# Reshaping a helical minibinder against MraZ

The target was the transcriptional regulator MraZ from Inquilinus: MALFTSTYVNKVDRKGRVSVPAGFRAALDAAGAGLVYVKPNHGLGAVDGLSEAWMEQIQTRIDELDIYSEERVALETREFAETTRLPLDPEGRMILPKELMATAGITDQATFVGLGRYFQVWEPARFEEHKKRQVAAAETLTLPKPGGRVGGGT

The starting binder was a 70-residue miniprotein: HHETEAEVQARLRRAQRELRDVSRQITEEKASGDIDEALLERLEDRKTGAMYAIQSAWQSLDQVRRRAAQ

Structure prediction before any mutation:
């Protein structure tokens, strides 16, 4: 699975049109589907950008929960209910919905941030503040040991 | 009257063709050496319209499929 990496700042025009970075387009779909899933991240005040493959992984994990549990309903609501598919034009531009721009405070510039399996779109000043907090928080963290699908320690 | 899944898929394919066709025309105009700026602006508006039509068709397709599953 291709990874979303690096940070890019692109201009957003009056219609909400913005280029998705070339590396992010490649990671979205190696088969060239020409689409991206976007949803609001209300907790951060940003937009999550997701591939179809990642959406399928999220669904698979949710399917492991009890079909009637409150936890499952809450996760389904967060991960799917406000998620929208957006087409990309052949040059890799999307049109951000106005509601998502308002959630993120985006007007004429957007910061695209690769986060491994997905990316986020931020208002640039908001992202710089968020980044300061995340860099500080990560200074004391270590990566967990690699784990396979089978097997685990005692 | 609700659209059938076949009708929505036909709308979707038509919008996808329009996106490809108008995008090709933009590329050709930019390469012409004598760029007509008014034509480019109209072509960009058509491209935006095609992108909205694709998104609308995807939403309609989701709705049609949900009704069929009830």
């Amino acid at each position: 699975m291709a990874l979303f990496t690096s940070t890019y700042v692109n201009k957003v025009d009056r219609k909400g049109r913005v280029s998705v970075p070339a590396g992010f387009r490649a990671a979205l779909d190696a088969a060239g589907a020409g689409l991206v899933y976007v949803k609001p991240n209300h907790g951060l005040g940003a937009v999550d950008g997701l591939s179809e493959a990642w959406m399928e992984q999220i669904q698979t994990r949710i399917d492991e929960l009890d079909i009637y549990s409150e936890e499952r309903v809450a996760l389904e609501t967060r991960e799917f209910a406000e998620t929208t598919r957006l087409p990309l034009d052949p040059e890799g531009r999307m049109i951000l919905p106005k509601e998502l721009m308002a959630t993120a405070g985006i007007t004429d510039q957007a910061t695209f941030v690769g986060l491994g399996r997905y990316f986020q779109v931020w208002e640039p000043a908001r992202f710089e503040e968020h980044k300061k907090r995340q860099v500080a928080a990560a200074e004391t963290l270590t990566l967990p040991k690699p784990g396979g699908r089978v097997g685990g320690g005692t | 009257h609700h659209e059938t899944e076949a009708e929505v898929q036909a709308r979707l394919r038509r919008a996808q063709r329009e996106l490809r066709d108008v995008s090709r025309q933009i590329t050709e105009e930019k390469a012409s050496g004598d760029i007509d700026e008014a034509l480019l602006e109209r072509l960009e508006d058509r491209k935006t319209g095609a992108m909205y039509a694709i998104q609308s068709a995807w939403q309609s397709l989701d709705q049609v499929r949900r009704r069929a599953a009830q």

All structures and binding outcomes described here were computed, and none came from an experiment.

The site on MraZ combined a hydrophobic patch (L35, L86, P87, L88, M94, I95) with the basic residues K15, R17, R85 and R93 and an acidic loop, D89-P90-E91. The binder's first helix met that loop through L19 and S23. Its second helix laid M51, I54 and W58 on the patch, while E44, D45 and D62 formed salt bridges with the target's basic residues. Each mutant was compared with the best design up to that point, the parent sequence.

## R20→Q, K47→S and T48→G

Upon the replacements R20→Q, K47→S and T48→G, the complex was predicted to form more readily. Binder K47 had paired with target D89 but also sat near the like charge of R93, and serine only grazed both. G48 gave up threonine's hydrogen bond to R17, Q20 brushed P90, and binder T27 gained a hydrogen bond to E91. Relief of repulsion may have helped, though no single replacement could be credited. This mutant became the parent sequence.

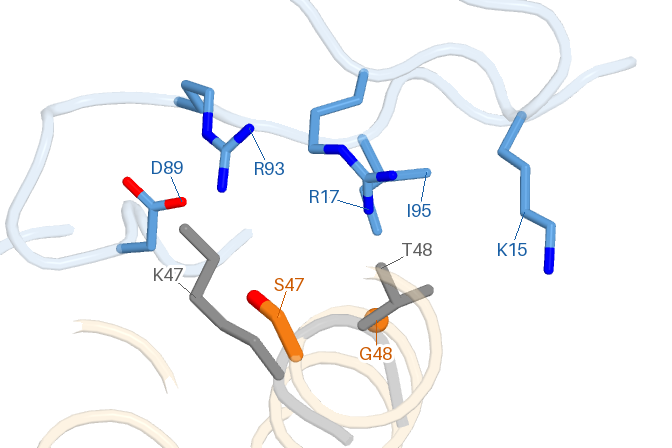
K47→S and T48→G near target R17, D89, R93 and I95, with old side chains gray, new ones orange and target residues blue. Each close-up shows one of several predicted models, with close polar atoms joined by dashes; the discussion ignores those that don't recur across predictions.

## L19→K and G48→D

The predicted verdict on L19→K with G48→D was much weaker binding. No reliable pose emerged, and the mutant was dropped. Binder L19 had rested on target D89 and P90, and G48 lay close to I95, so putting charges into these close-packed spots may have been costly.

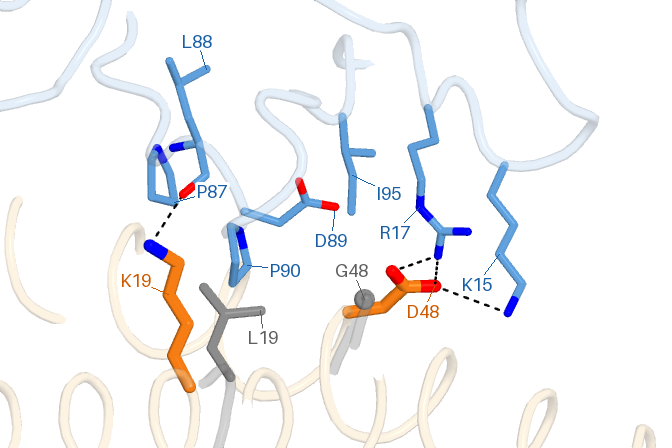
L19→K and G48→D with target K15, R17, D89, P90 and I95.

## L19→E, Q20→V and D45→Y

Benchmarked against the parent sequence, the mutant with L19→E, Q20→V and D45→Y ranked far lower for predicted binding. It could not be placed with confidence either. Glutamate at 19 would face the target's acidic D89, and tyrosine could not keep D45's salt bridge to K15, while Q20 had little contact to lose.

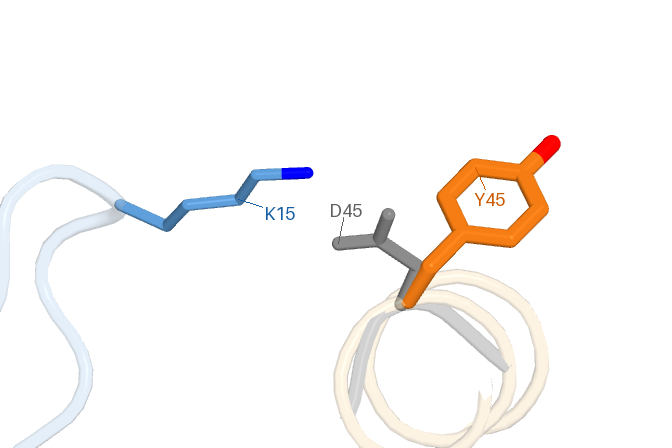
D45→Y beside target K15, with the mutant laid onto the parent's pose.

## Q20→E, G48→D and D62→E

With Q20→E, G48→D and D62→E, the modelled complex formed far less readily. Binder D48 made salt bridges to target K15 and R17 but also lay against I95. E62 lost the bridge to R85 despite keeping the charge, and E20 made no lasting contact. Both mutants carrying D48 had now been rejected, suggesting that a carboxylate there cost more than its ion pairs repaid, though it was never tested alone.

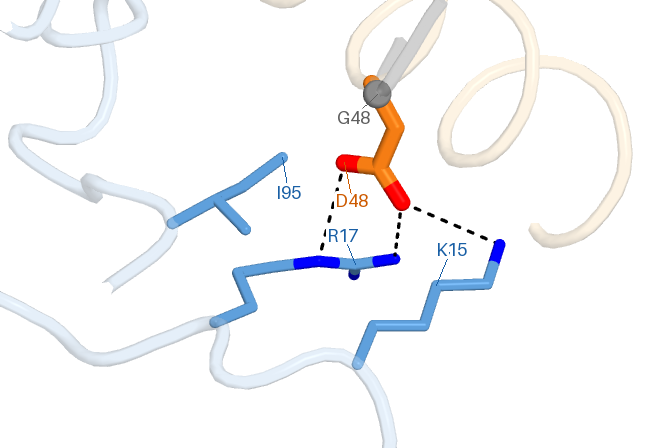
G48→D among target K15, R17 and I95.

## Q20→R and S23→D

For Q20→R and S23→D, the computed verdict was a large loss of binding. Binder D23 still lay on target P90, R20 found no steady partner, and T27 lost its hydrogen bond to E91. The aspartate, placed against an already acidic loop, was the likelier culprit.

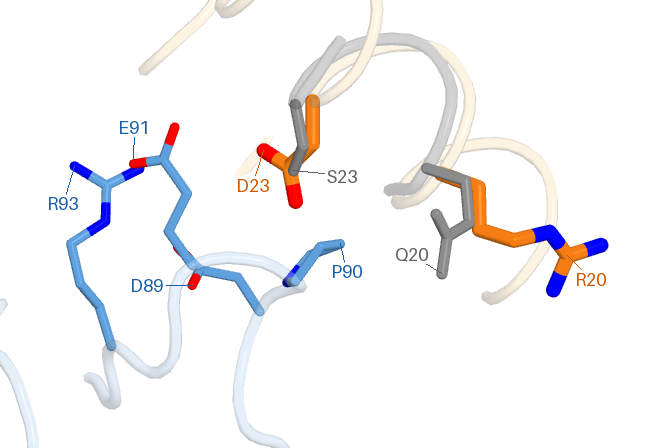
S23→D and Q20→R near target D89, P90, E91 and R93.

## T27→K and S47→W

Set against the parent sequence, the mutant with T27→K and S47→W ranked higher for predicted binding. Where serine had scarcely reached the target, W47 packed against R17, D89, R93, M94 and I95 and hydrogen-bonded to D89. An indole suits such a mixed surface, offering a broad face and a hydrogen-bond donor without a charge.

K27 replaced threonine's hydrogen bond to target E91 with a salt bridge, and binder S23 gained a hydrogen bond to D89. These gains apparently outweighed the loss of E44's backbone hydrogen bond to R17 and M51's contact with D89. Both replacements were carried forward.

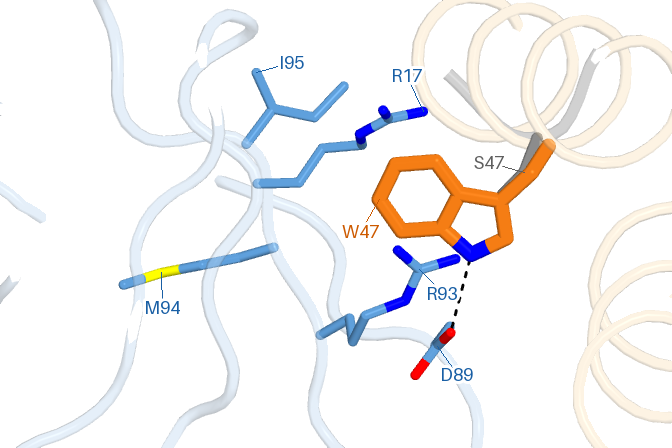
S47→W with target R17, D89, R93, M94 and I95.

## E44→Q, W47→Y and W58→Y

After E44→Q, W47→Y and W58→Y, the complex was expected to form much less readily. Neutral Q44 lost the salt bridges to target R17 and R93. Y47 kept the hydrogen bond to D89 but no longer covered R93 or M94, and Y58 held R85 and P87 while letting go of L35 and L86. Each replacement looked conservative, yet each shed contacts, and the parent sequence stayed.

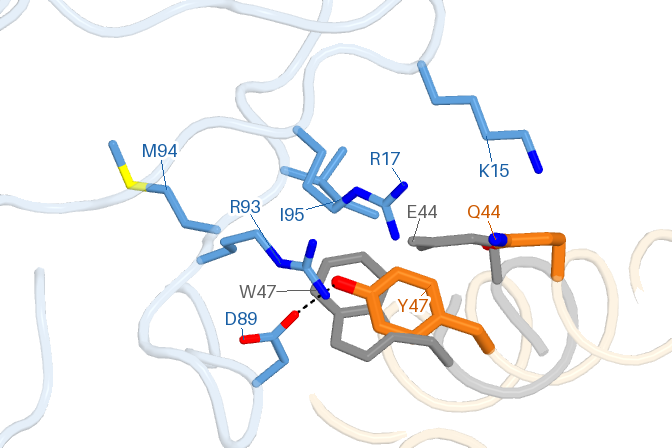
W47→Y and E44→Q near target R17, D89, R93, M94 and I95.

## I26→M and I54→R

The verdict on I26→M and I54→R was far poorer predicted binding. The mutant had no dependable pose. Binder I26 had only skimmed target R93, whereas I54 had sat on P87, so a long, charged arginine on the hydrophobic patch was the more plausible cause.

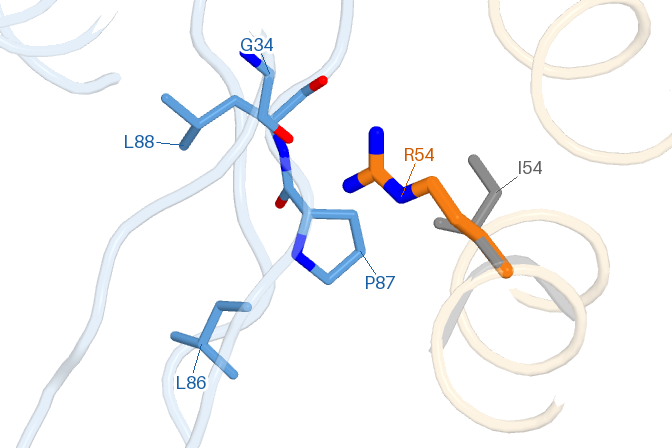
I54→R near target L86, P87 and L88, with the mutant superposed on the parent's pose.

## D45→Y and D62→Y

Compared with the parent sequence, the D45→Y and D62→Y mutant ranked lower for modelled binding. The aspartates had paired with target K15 and R85, and neither tyrosine found a steady contact in exchange. The loss was clear but smaller than the earlier ones, consistent with a supporting role for these outlying salt bridges.

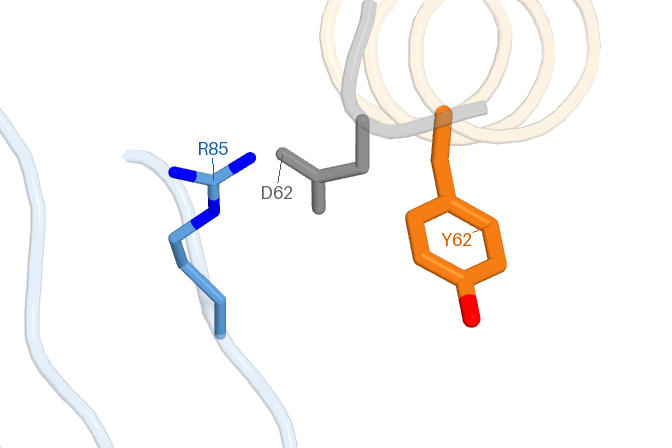
D62→Y beside target R85.

## S23→Y, W47→I and W58→Y

On introducing S23→Y, W47→I and W58→Y, the predicted complex formed far less readily. No convincing pose remained. Isoleucine could offer neither W47's broad face nor its hydrogen bond to target D89, and the W58 replacement again shrank the ring on the patch. Tyrosine at 23 probably also crowded the loop that serine had fitted closely.

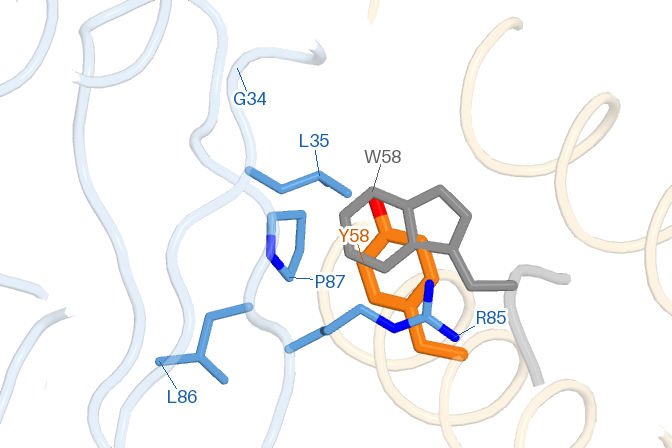
W58→Y with target L35, R85, L86 and P87.

## Q20→R, W47→K and D62→P

Binding was predicted to worsen sharply with Q20→R, W47→K and D62→P. Binder K47 regained its salt bridge to target D89, along with its uneasy proximity to R93, and lacked tryptophan's packing on R17, M94 and I95. P62 lost the bridge to R85 and may have distorted the helix, while R20 made no stable contact. The S23 and K27 links to the acidic loop also disappeared.

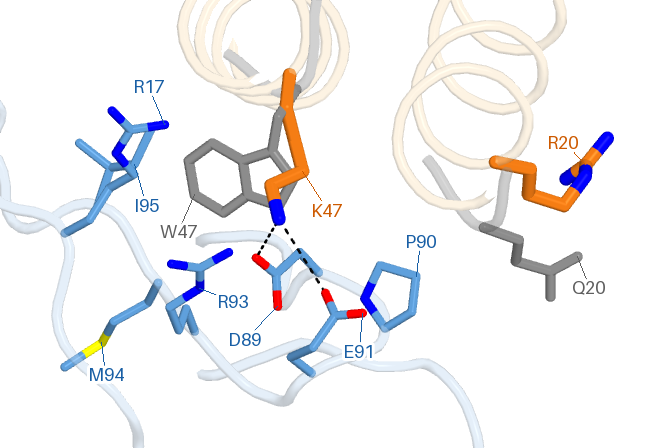
W47→K and Q20→R near target R17, D89, P90, R93 and I95.

## L19→F, Q20→E and M51→Y

Benchmarked against the parent sequence, the mutant with L19→F, Q20→E and M51→Y ranked higher for computed binding. Binder L19 had lain on target D89 and P90. F19 covered P87, L88 and D89 instead, and E20 settled onto P90. M51 had touched P87, L88 and M94, whereas Y51 packed on P87, M94 and I95 and hydrogen-bonded to the I95 backbone.

The two rings probably filled the patch better, with tyrosine also satisfying an exposed backbone group, but their shares could not be separated. All three replacements entered the parent sequence, including E20, which had earlier appeared in a rejected mutant.

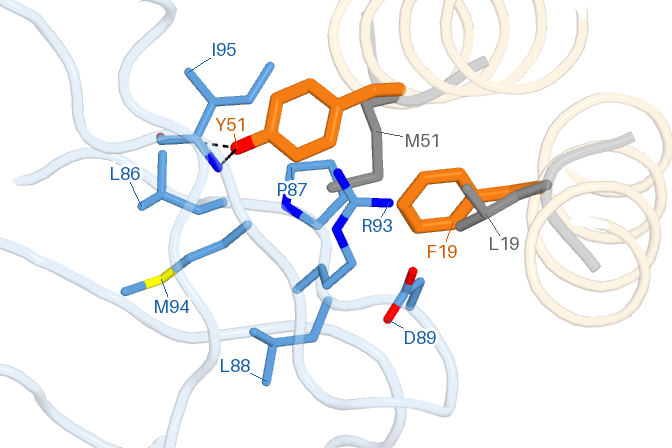
M51→Y and L19→F with target P87, L88, D89, M94 and I95.

## G48→T and V64→A

Upon G48→T and V64→A, the complex was predicted to form about as readily. Binder G48 had no steady contact by now, and threonine restored the original hydrogen bond to target R17 without evident benefit. Position 64 stayed off the interface. The parent sequence was retained.

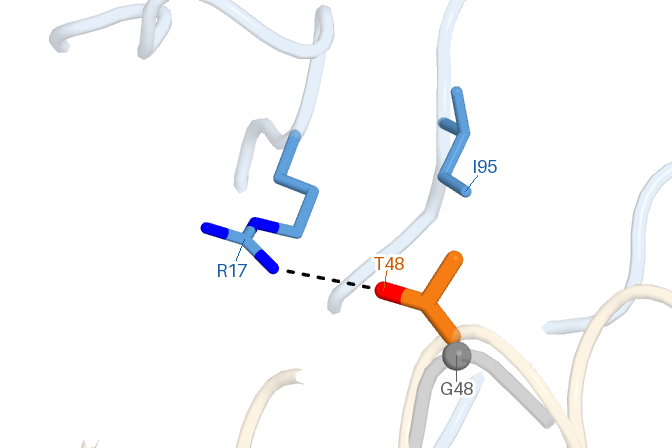
G48→T beside target R17 and I95.

## H2→L, D34→N and S60→D

The computed binding verdict for H2→L, D34→N and S60→D was essentially no change. Binder positions 2 and 34 lay in loops and 60 in the second helix, and none engaged the target before or after. None was kept.

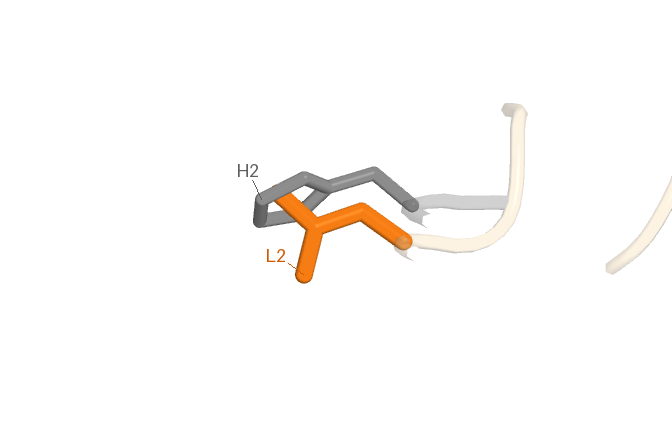
H2→L, with no target residue close enough to be drawn.

## F19→H, S23→M and E44→K

Next to the parent sequence, the mutant with F19→H, S23→M and E44→K ranked far lower for predicted binding. Its pose was unresolved. Lysine at 44 would confront target R17 and R93, the very arginines that glutamate had bridged. Histidine offered P87 and L88 a smaller, more polar ring, and methionine could not reproduce S23's hydrogen bond to D89.

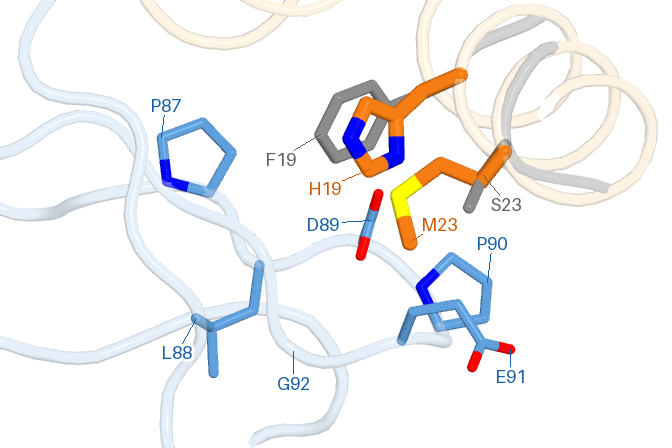
S23→M and F19→H along target P87, L88, D89 and P90, with the mutant laid onto the parent's pose.

## G48→T and S56→A

With G48→T and S56→A, the modelled complex formed about as readily as before. Binder T48 again hydrogen-bonded to target R17, and position 56 made no lasting contact as either residue. Glycine stayed, but this second tie suggested that removing threonine had not driven the first mutant's gain, although the surrounding residues had since changed.

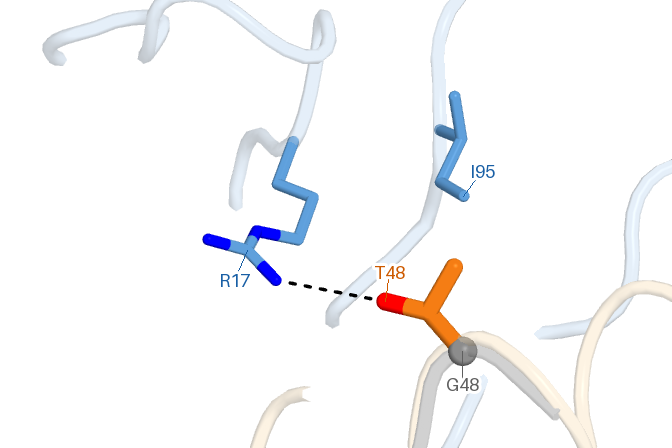
G48→T with target R17 and I95.

## K30→E, Q59→K and V64→A

Predicted binding held roughly steady with K30→E, Q59→K and V64→A. Binder K30 had sat near the like charge of target R93, and E30 turned this into a salt bridge. However, E44 lost its own bridge to R93, so the arginine seemed merely to change partners. Positions 59 and 64 remained clear of the target, and the parent sequence stood.

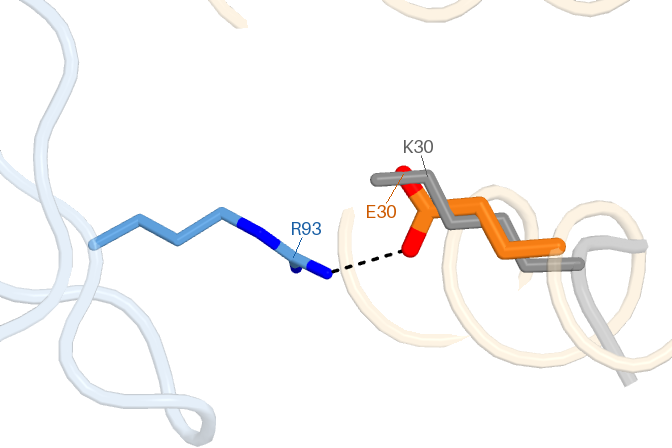
K30→E beside target R93.

## F19→L, E20→V and W58→D

Relative to the parent sequence, the mutant with F19→L, E20→V and W58→D ranked much lower for expected binding. Binder D58 formed a salt bridge with target R85 but abandoned tryptophan's packing on L35, L86 and P87. L19 retreated to D89 and P90, V20 still touched P90, and S23 lost its hold on D89. One ion pair was probably poor compensation for two aromatic rings.

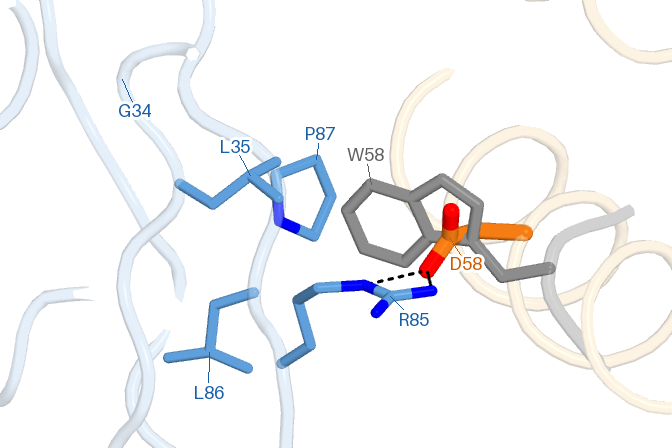
W58→D with target L35, R85, L86 and P87.

## E44→Q and Y51→D

After E44→Q and Y51→D, the complex was predicted to form far less readily. No trustworthy pose was found, and the mutant was discarded. Glutamine removed the charge facing target R17 and R93, while aspartate would put a short carboxylate where Y51 had covered P87, M94 and I95 and reached the I95 backbone.

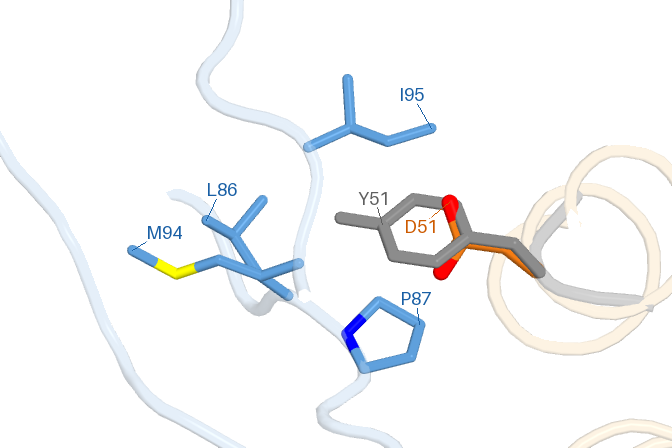
Y51→D near target P87, M94 and I95, with the mutant superposed on the parent's pose.

## What this MraZ site asks of a binder

The best design overall was the mutant that introduced F19, E20 and Y51: HHETEAEVQARLRRAQREFEDVSRQIKEEKASGDIDEALLERLEDRWGGAYYAIQSAWQSLDQVRRRAAQ

It also carried K27, W47 and G48 from earlier rounds. It was predicted to bind far better than the starting design, with a confidently modelled interface.

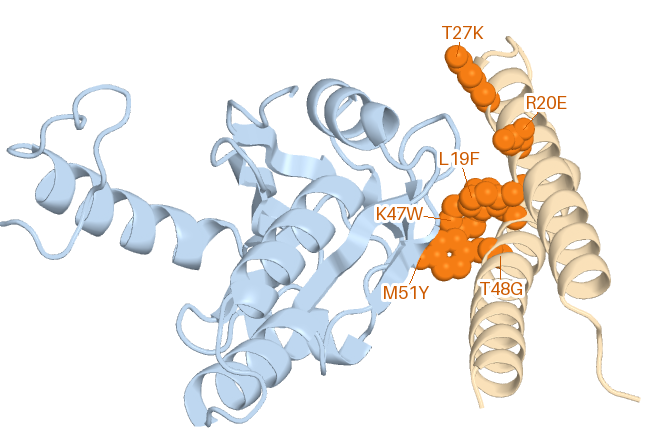
The final complex, with the target pale blue, the binder pale orange and side chains that differ from the start as orange spheres.

Although replacements were always tested in groups, the predictions favored an aromatic core. On the binder, this meant F19 over target P87 and L88, W47 spanning R17, D89, R93, M94 and I95, Y51 reaching the I95 backbone, and W58 covering L35 and R85 through P87. Hydrophobic I54 added to the packing on P87.

Around that core they favored matched polar partners: a small hydrogen-bonding serine at 23 for target D89, lysine at 27 for E91, glutamate at 44 for R17 and R93, and aspartate at 62 for R85. Glycine and threonine served about equally at 48, and the surface positions tested away from the site mattered little.

The predictions argued against charged side chains at binder positions 19, 48, 51, 54 and 58, smaller substitutes for either tryptophan, bulk or negative charge at 23, and loss of the acid at 44. In these models, a new salt bridge did not make up for lost aromatic packing.